Reshaping a small binder for a SpoVT-AbrB domain-containing protein

The surface this binder covers is made largely of helices and loops, with lysines and arginines set among leucines and aromatic rings. It belongs to a SpoVT-AbrB domain-containing protein from Betaproteobacteria, and the binder is a helical miniprotein of 63 residues.

The target sequence: MATLASLKLVAAKKPTNQPPVVQRRNKLSSKVFEQIQLAHAQSRGESYAPTKNKTVTSTGGERVVVTVPKRIKPWWFVAENGKCCIAIRYGAKVIELAKGKTAIEVANPDALIEALEAVNVAVLAGELDSQIEAVSGQLRSGFLK

The starting binder: SEEDREFLDAAELFVKMMMVPDEVDPFVARYGADRPLVREFREYYKNGRDDEEIEAFIEENRQ

All the structures and effects on binding described here come from computer prediction, and none has been measured in a laboratory. Each design makes one or more swaps in the reference, meaning the best binder so far, beginning with the starting sequence.

Would ordering M19->E + V20->D + P21->E give us a better binder? No, the prediction is for a far worse one. In the reference, the binder's loop residue M19 rests against target L139 and R140, its neighbour V20 against Q23 and R24, and P21, at the start of helix 2, against Q23. With three acids in their place, the binder cannot be placed reliably. Losing nonpolar contact is a plausible cause, though no single swap can be blamed.

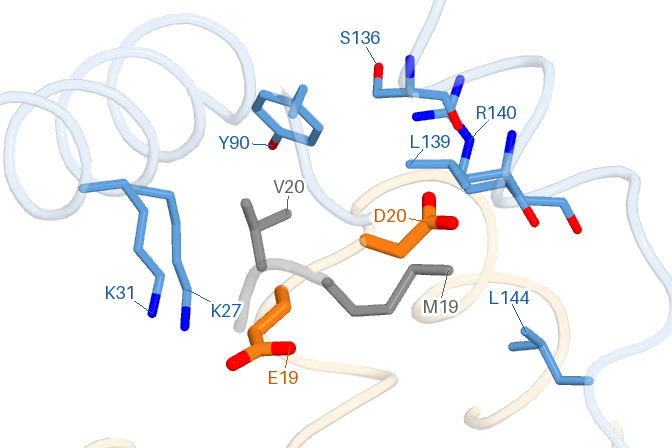
M19->E and V20->D are laid onto the earlier pose, with old side chains gray, new ones orange, and target residues including K27, L139 and R140 blue. Each close-up shows one of several predicted models, with close polar atoms joined by dashes; the text counts only contacts that most of the models share.

We need a binder at least as good as the reference, so does M17->E clear that bar? Yes, and it is predicted to surpass it. The methionine in binder helix 1 leans on target L139. Glutamate keeps that contact, reaches target F143 and hydrogen bonds to the backbone of A92. It probably suits this spot because its carbon stem can pack while its tip accepts a hydrogen bond. Binder R30 also gains a bond to the backbone of target K145, and this design becomes the reference.

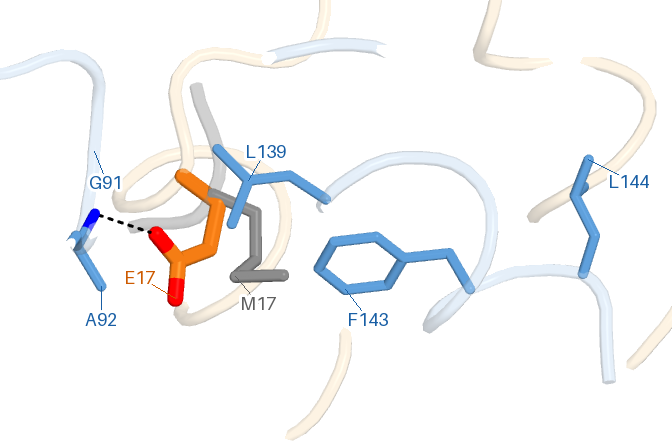
M17->E is shown beside target A92, L139 and F143.

What should we expect L13->E + M18->W + D22->E to do to binding? Probably weaken it a great deal. Binder position 13, in helix 1, still touches target F143. The tryptophan at loop position 18 keeps methionine's neighbours and reaches target W75 and R89, but loses the backbone hydrogen bond to Y90. Position 22, in helix 2, loses its side-chain bond to target Q23. The bulky ring or the charge beside F143 may be costly, but this design cannot separate them.

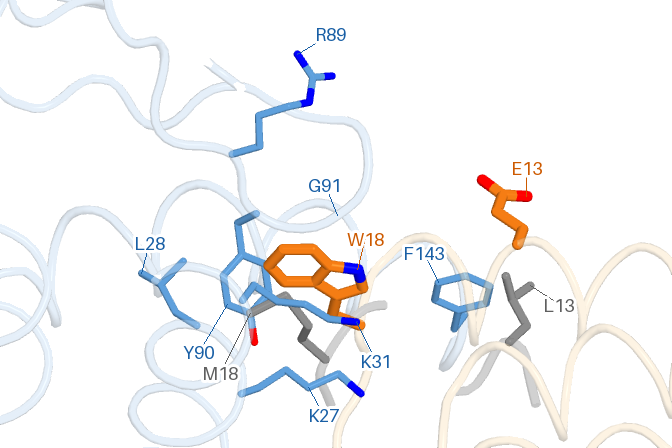
M18->W and L13->E appear with target K27, K31, R89, Y90 and F143.

In what direction, if any, would D22->L + E23->W + Y45->W move binding? Sharply downward, by prediction. In the reference, binder D22 hydrogen bonds to target Q23, binder E23 forms salt bridges with target R24 and R140, and Y45 in binder helix 3 only grazes target K27. The variant has no dependable modelled position. Leucine and tryptophan cannot reproduce the polar contacts of those acids, which may explain the drop.

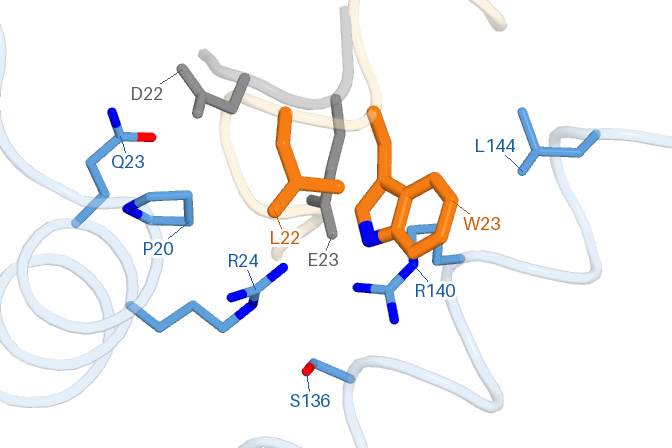
E23->W and D22->L are laid onto the earlier pose near target P20, Q23, R24 and R140.

Would D22->E alone give us a better binder than we have now? Yes, a better one is predicted, and it becomes the reference. The longer acid still sits against target P20 and hydrogen bonds to Q23. Its backbone bond to Q23 disappears, as does the salt bridge between binder D51 and target K31, so the contacts do not explain the gain. The result does suggest that the earlier trouble with L13->E + M18->W + D22->E involves one or both of the other swaps.

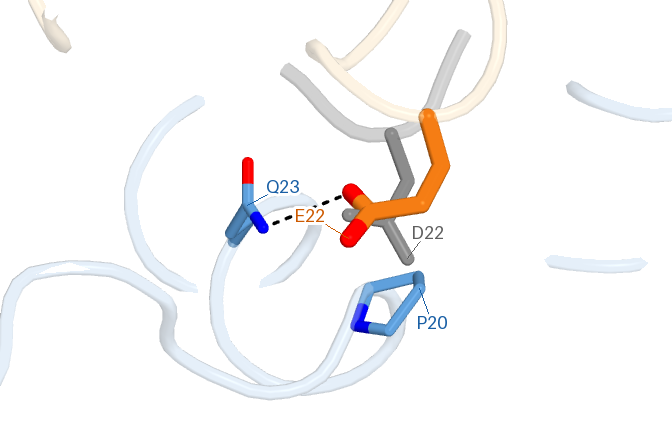
D22->E is shown with target P20 and Q23.

Does F14->D + V20->E + F27->L at least match the reference? No, its predicted binding falls far short. Binder F14 in helix 1 and F27 in helix 2 both press against target F143, while binder V20 lies against target Q23, R24 and K27. After the swaps, no trustworthy binding arrangement emerges. Stripping aromatic partners from F143 and charging the loop could each contribute.

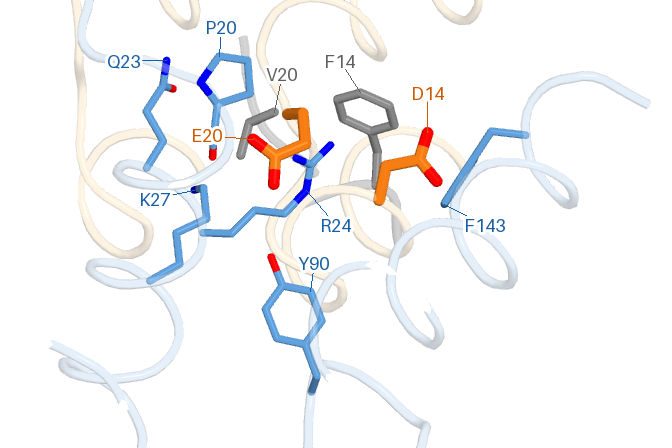
V20->E and F14->D are laid onto the earlier pose beside target Q23, R24, K27 and F143.

What is E23->D expected to do to the strength of binding? Probably increase it. Aspartate at this helix 2 position keeps the salt bridges to target R24 and R140. Next door, binder E22 trades its hydrogen bond to target Q23 for a salt bridge with R24. The shorter acid may hold the arginines in an arrangement that lets its neighbour join in. The swap is carried forward.

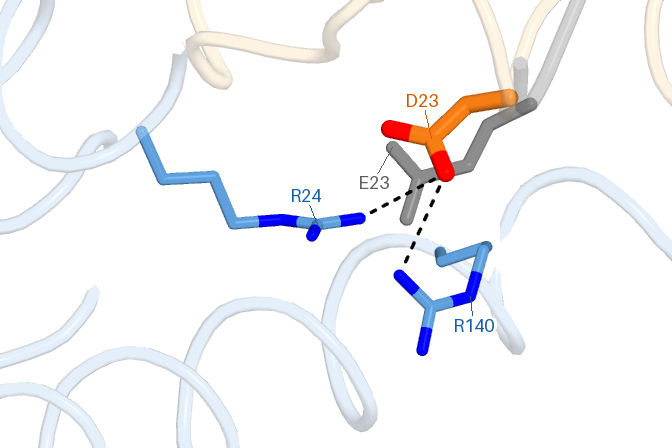
E23->D is shown with target R24 and R140.

Which way, if any, would A56->D move binding? Neither way, as predicted binding stays about where it is. The alanine in binder helix 4 has no lasting contact with the target, while aspartate hydrogen bonds to target N53. Such a bond may do little more than replace one with water. The reference is unchanged.

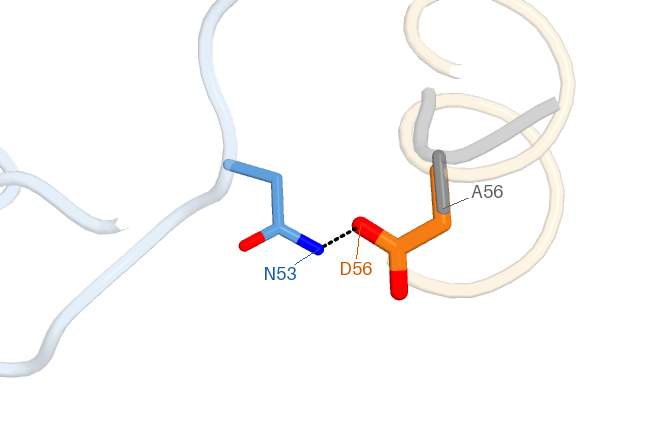
A56->D appears next to target N53.

Would ordering D23->K get us a better binder? No, it is computed to be far worse. The binder's aspartate pairs with target R24 and R140, and lysine puts a positive charge in its place. The variant finds no convincing position on the target, most likely because attraction to the arginines has turned into repulsion.

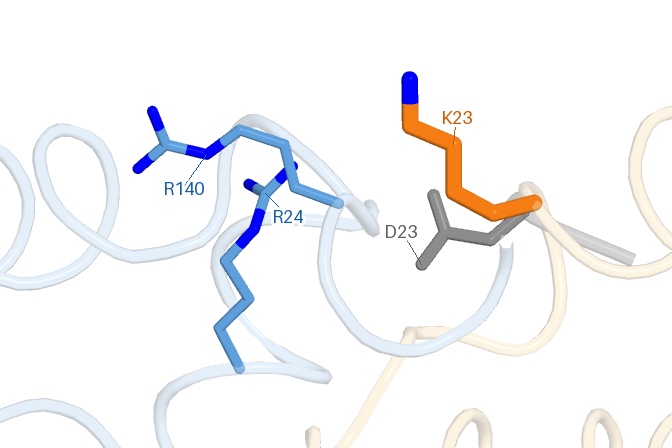
D23->K is drawn with target R24 and R140.

Is E2->P + D50->S + A56->D at least as good as the reference? Yes, and its predicted binding is better, so all three swaps are kept. Binder position 2 in helix 1 and position 50 in a loop make no persistent target contact before or after, and D56 again bonds to target N53. Since A56->D alone changes little, the gain seems to need at least one of the others. They might influence how the binder's helices begin, but the contacts offer no explanation.

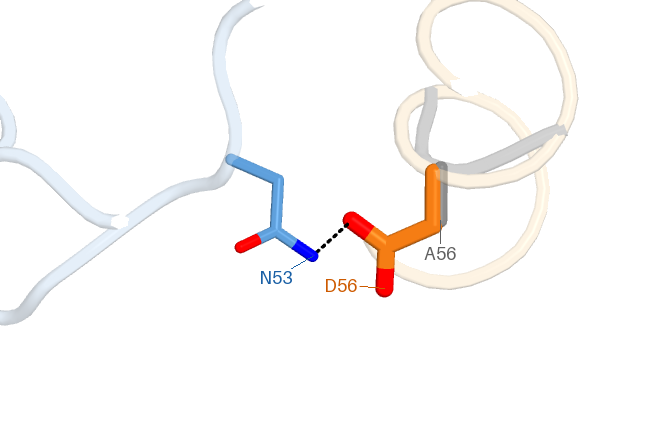
The A56->D swap of this design is shown with target N53.

What would we expect M19->N to do to binding? Probably weaken it severely. In the reference, this loop methionine nestles against target L139, R140 and F143, whereas the shorter, polar asparagine only brushes K27, L139 and R140. Binder L13 and E17 also lose touch with target F143, and binder M18 with target L28. New contacts elsewhere, including a salt bridge from binder E52 to target K70, apparently cannot compensate. M19 seems to help seat its neighbours as well as itself.

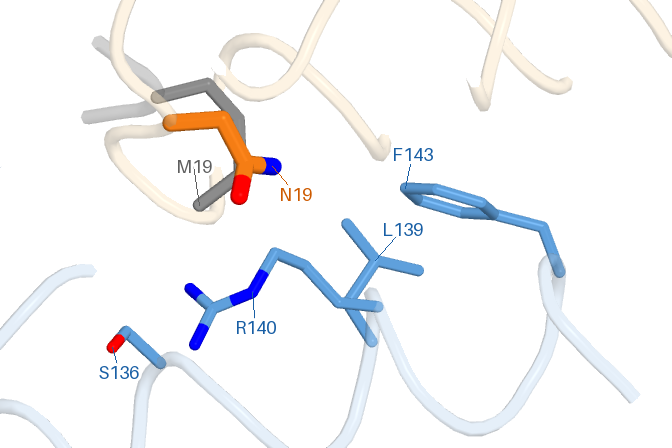
M19->N is shown among target S136, L139, R140 and F143.

In what direction would M18->V take binding? A long way down, according to the prediction. The binder's methionine stretches among target K27, L28, K31, Y90 and G91. Valine preserves the backbone hydrogen bond to Y90 but lies against only K27 and Y90, and binder V20 loses its own contact with K27. A short, branched side chain probably leaves much of this site unfilled.

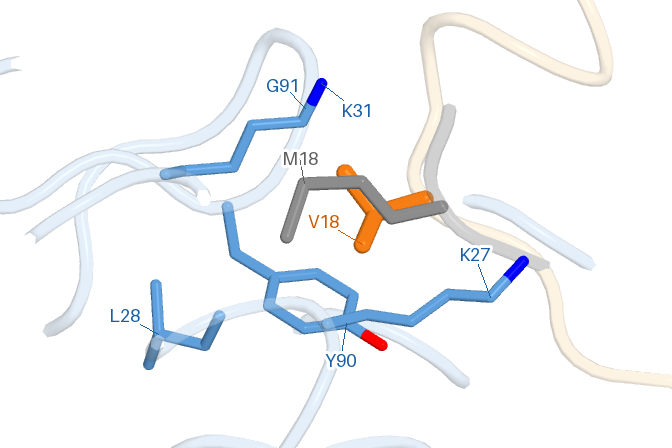
M18->V appears with target K27, L28, K31, Y90 and G91.

Would F14->T + V20->H + E59->N be a better binder to order? No, we should expect a far worse one. The swaps remove the binder ring that meets target F143 and replace the compact valine beside target Q23, R24 and K27. They also shorten and neutralize binder E59 in helix 4, which lies along target K54 and hydrogen bonds with T55. The variant's placement is too uncertain to read contacts from, and any of the three could be responsible.

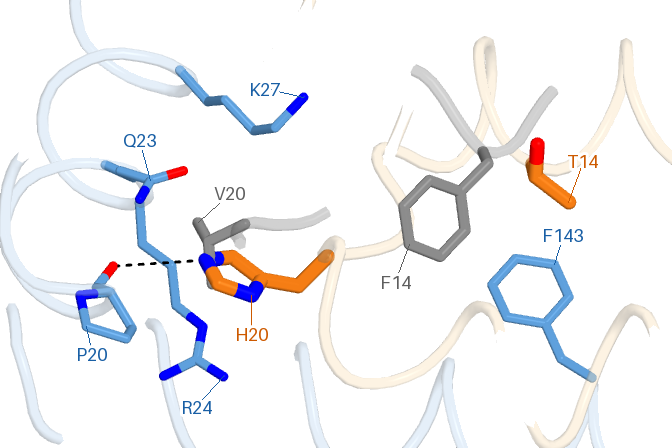
V20->H and F14->T are drawn with target Q23, R24, K27 and F143.

Does D23->Y clear the bar set by the reference? No, it is predicted to fall far below it. Tyrosine still rests on target R140 and hydrogen bonds to R24, but the salt bridges are gone. Taken with the glutamate, aspartate and lysine results, this suggests that binder position 23 needs a negative charge, and that merely touching the arginines is not enough.

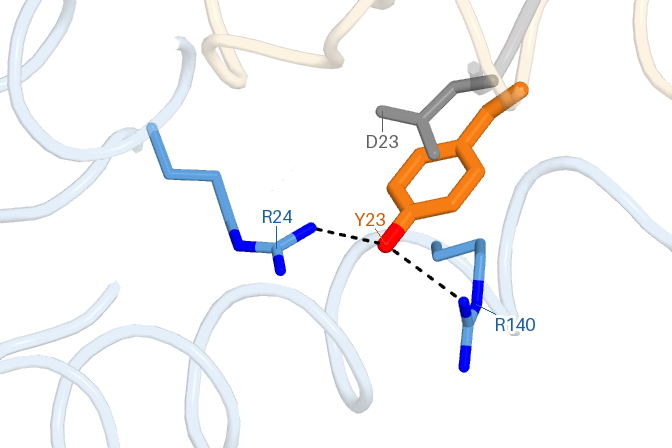
D23->Y is shown beside target R24 and R140.

What effect, if any, should we expect from M18->I? Probably much weaker binding. Isoleucine reaches target K31 and G91 as well as K27 and Y90, and it keeps the backbone bond to Y90. Like valine, though, it misses L28. Both residues branch close to the backbone, so the site appears to prefer the reach and flexibility of methionine's unbranched chain.

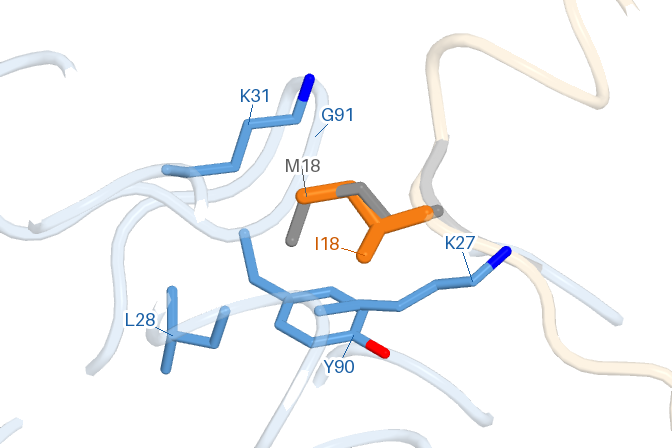
M18->I is shown among target K27, L28, K31, Y90 and G91.

Would E60->D move binding up or down? Neither, as the prediction stays roughly put. Both acids at this helix 4 position only skim target V65, so shortening the side chain probably gives up little and adds little. The reference keeps its glutamate.

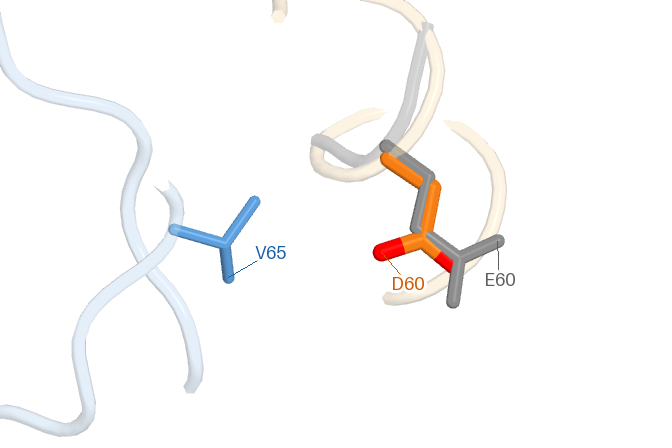
E60->D appears near target V65.

Would ordering R30->W improve on what we have? No, it gives a worse predicted binder. The arginine in binder helix 2 lies along target F143, L144 and K145 and hydrogen bonds to the backbone of F143 and K145. Tryptophan retains only a contact with K145. Its rigid ring presumably cannot replace a flexible hydrogen bond donor at the end of the target chain.

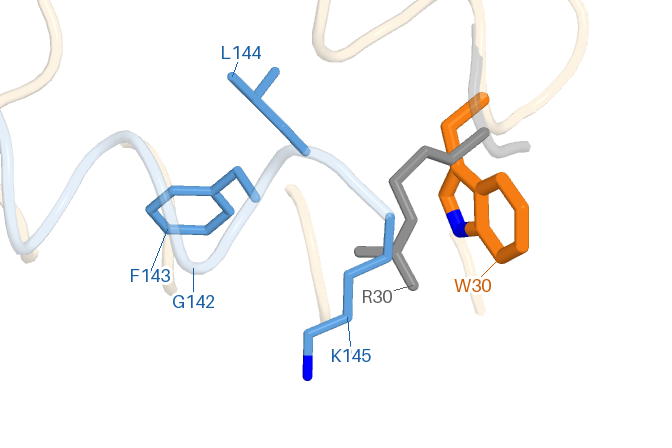
R30->W is shown with target G142, F143, L144 and K145.

The best design overall carries E2->P + M17->E + D22->E + E23->D + D50->S + A56->D. It is predicted to bind far better than the starting design, and its interface is modelled with confidence.

Its sequence: SPEDREFLDAAELFVKEMMVPEDVDPFVARYGADRPLVREFREYYKNGRSDEEIEDFIEENRQ

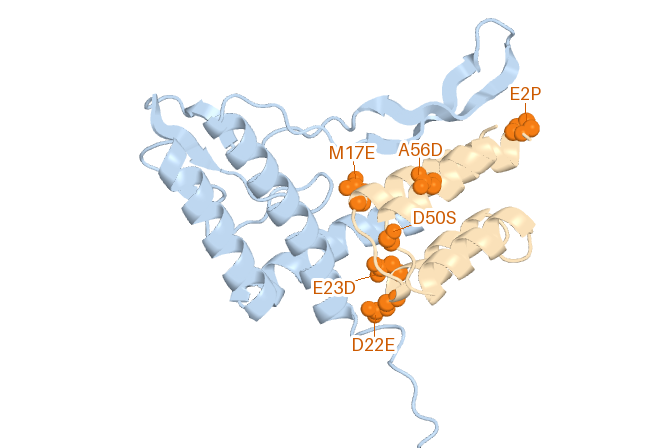
The whole final complex has the target in pale blue and the binder in pale orange, with side chains that differ from the start as orange spheres.

The predictions favor a binder built around a nonpolar loop with acids on either side. Binder M18 supplies a long, unbranched chain for the site formed by target K27, L28, K31, Y90 and G91, and M19 covers target L139, R140 and F143. Before the loop, glutamate at binder position 17 combines packing with a bond to the backbone of target A92. After it, glutamate is preferred at 22 and aspartate at 23, where negative charge meets target R24 and R140.

Around that centre, the predictions favor arginine over tryptophan at binder position 30 for holding the end of the target chain. Binder L13, F14 and F27 against target F143, V20 in the loop and E59 against target T55 all look worth keeping, although they are only changed alongside other swaps. Single swaps at binder positions 56 and 60 make little predicted difference. The changes to avoid are valine or isoleucine at 18, a short polar residue at 19, and any loss or reversal of the negative charge at 23.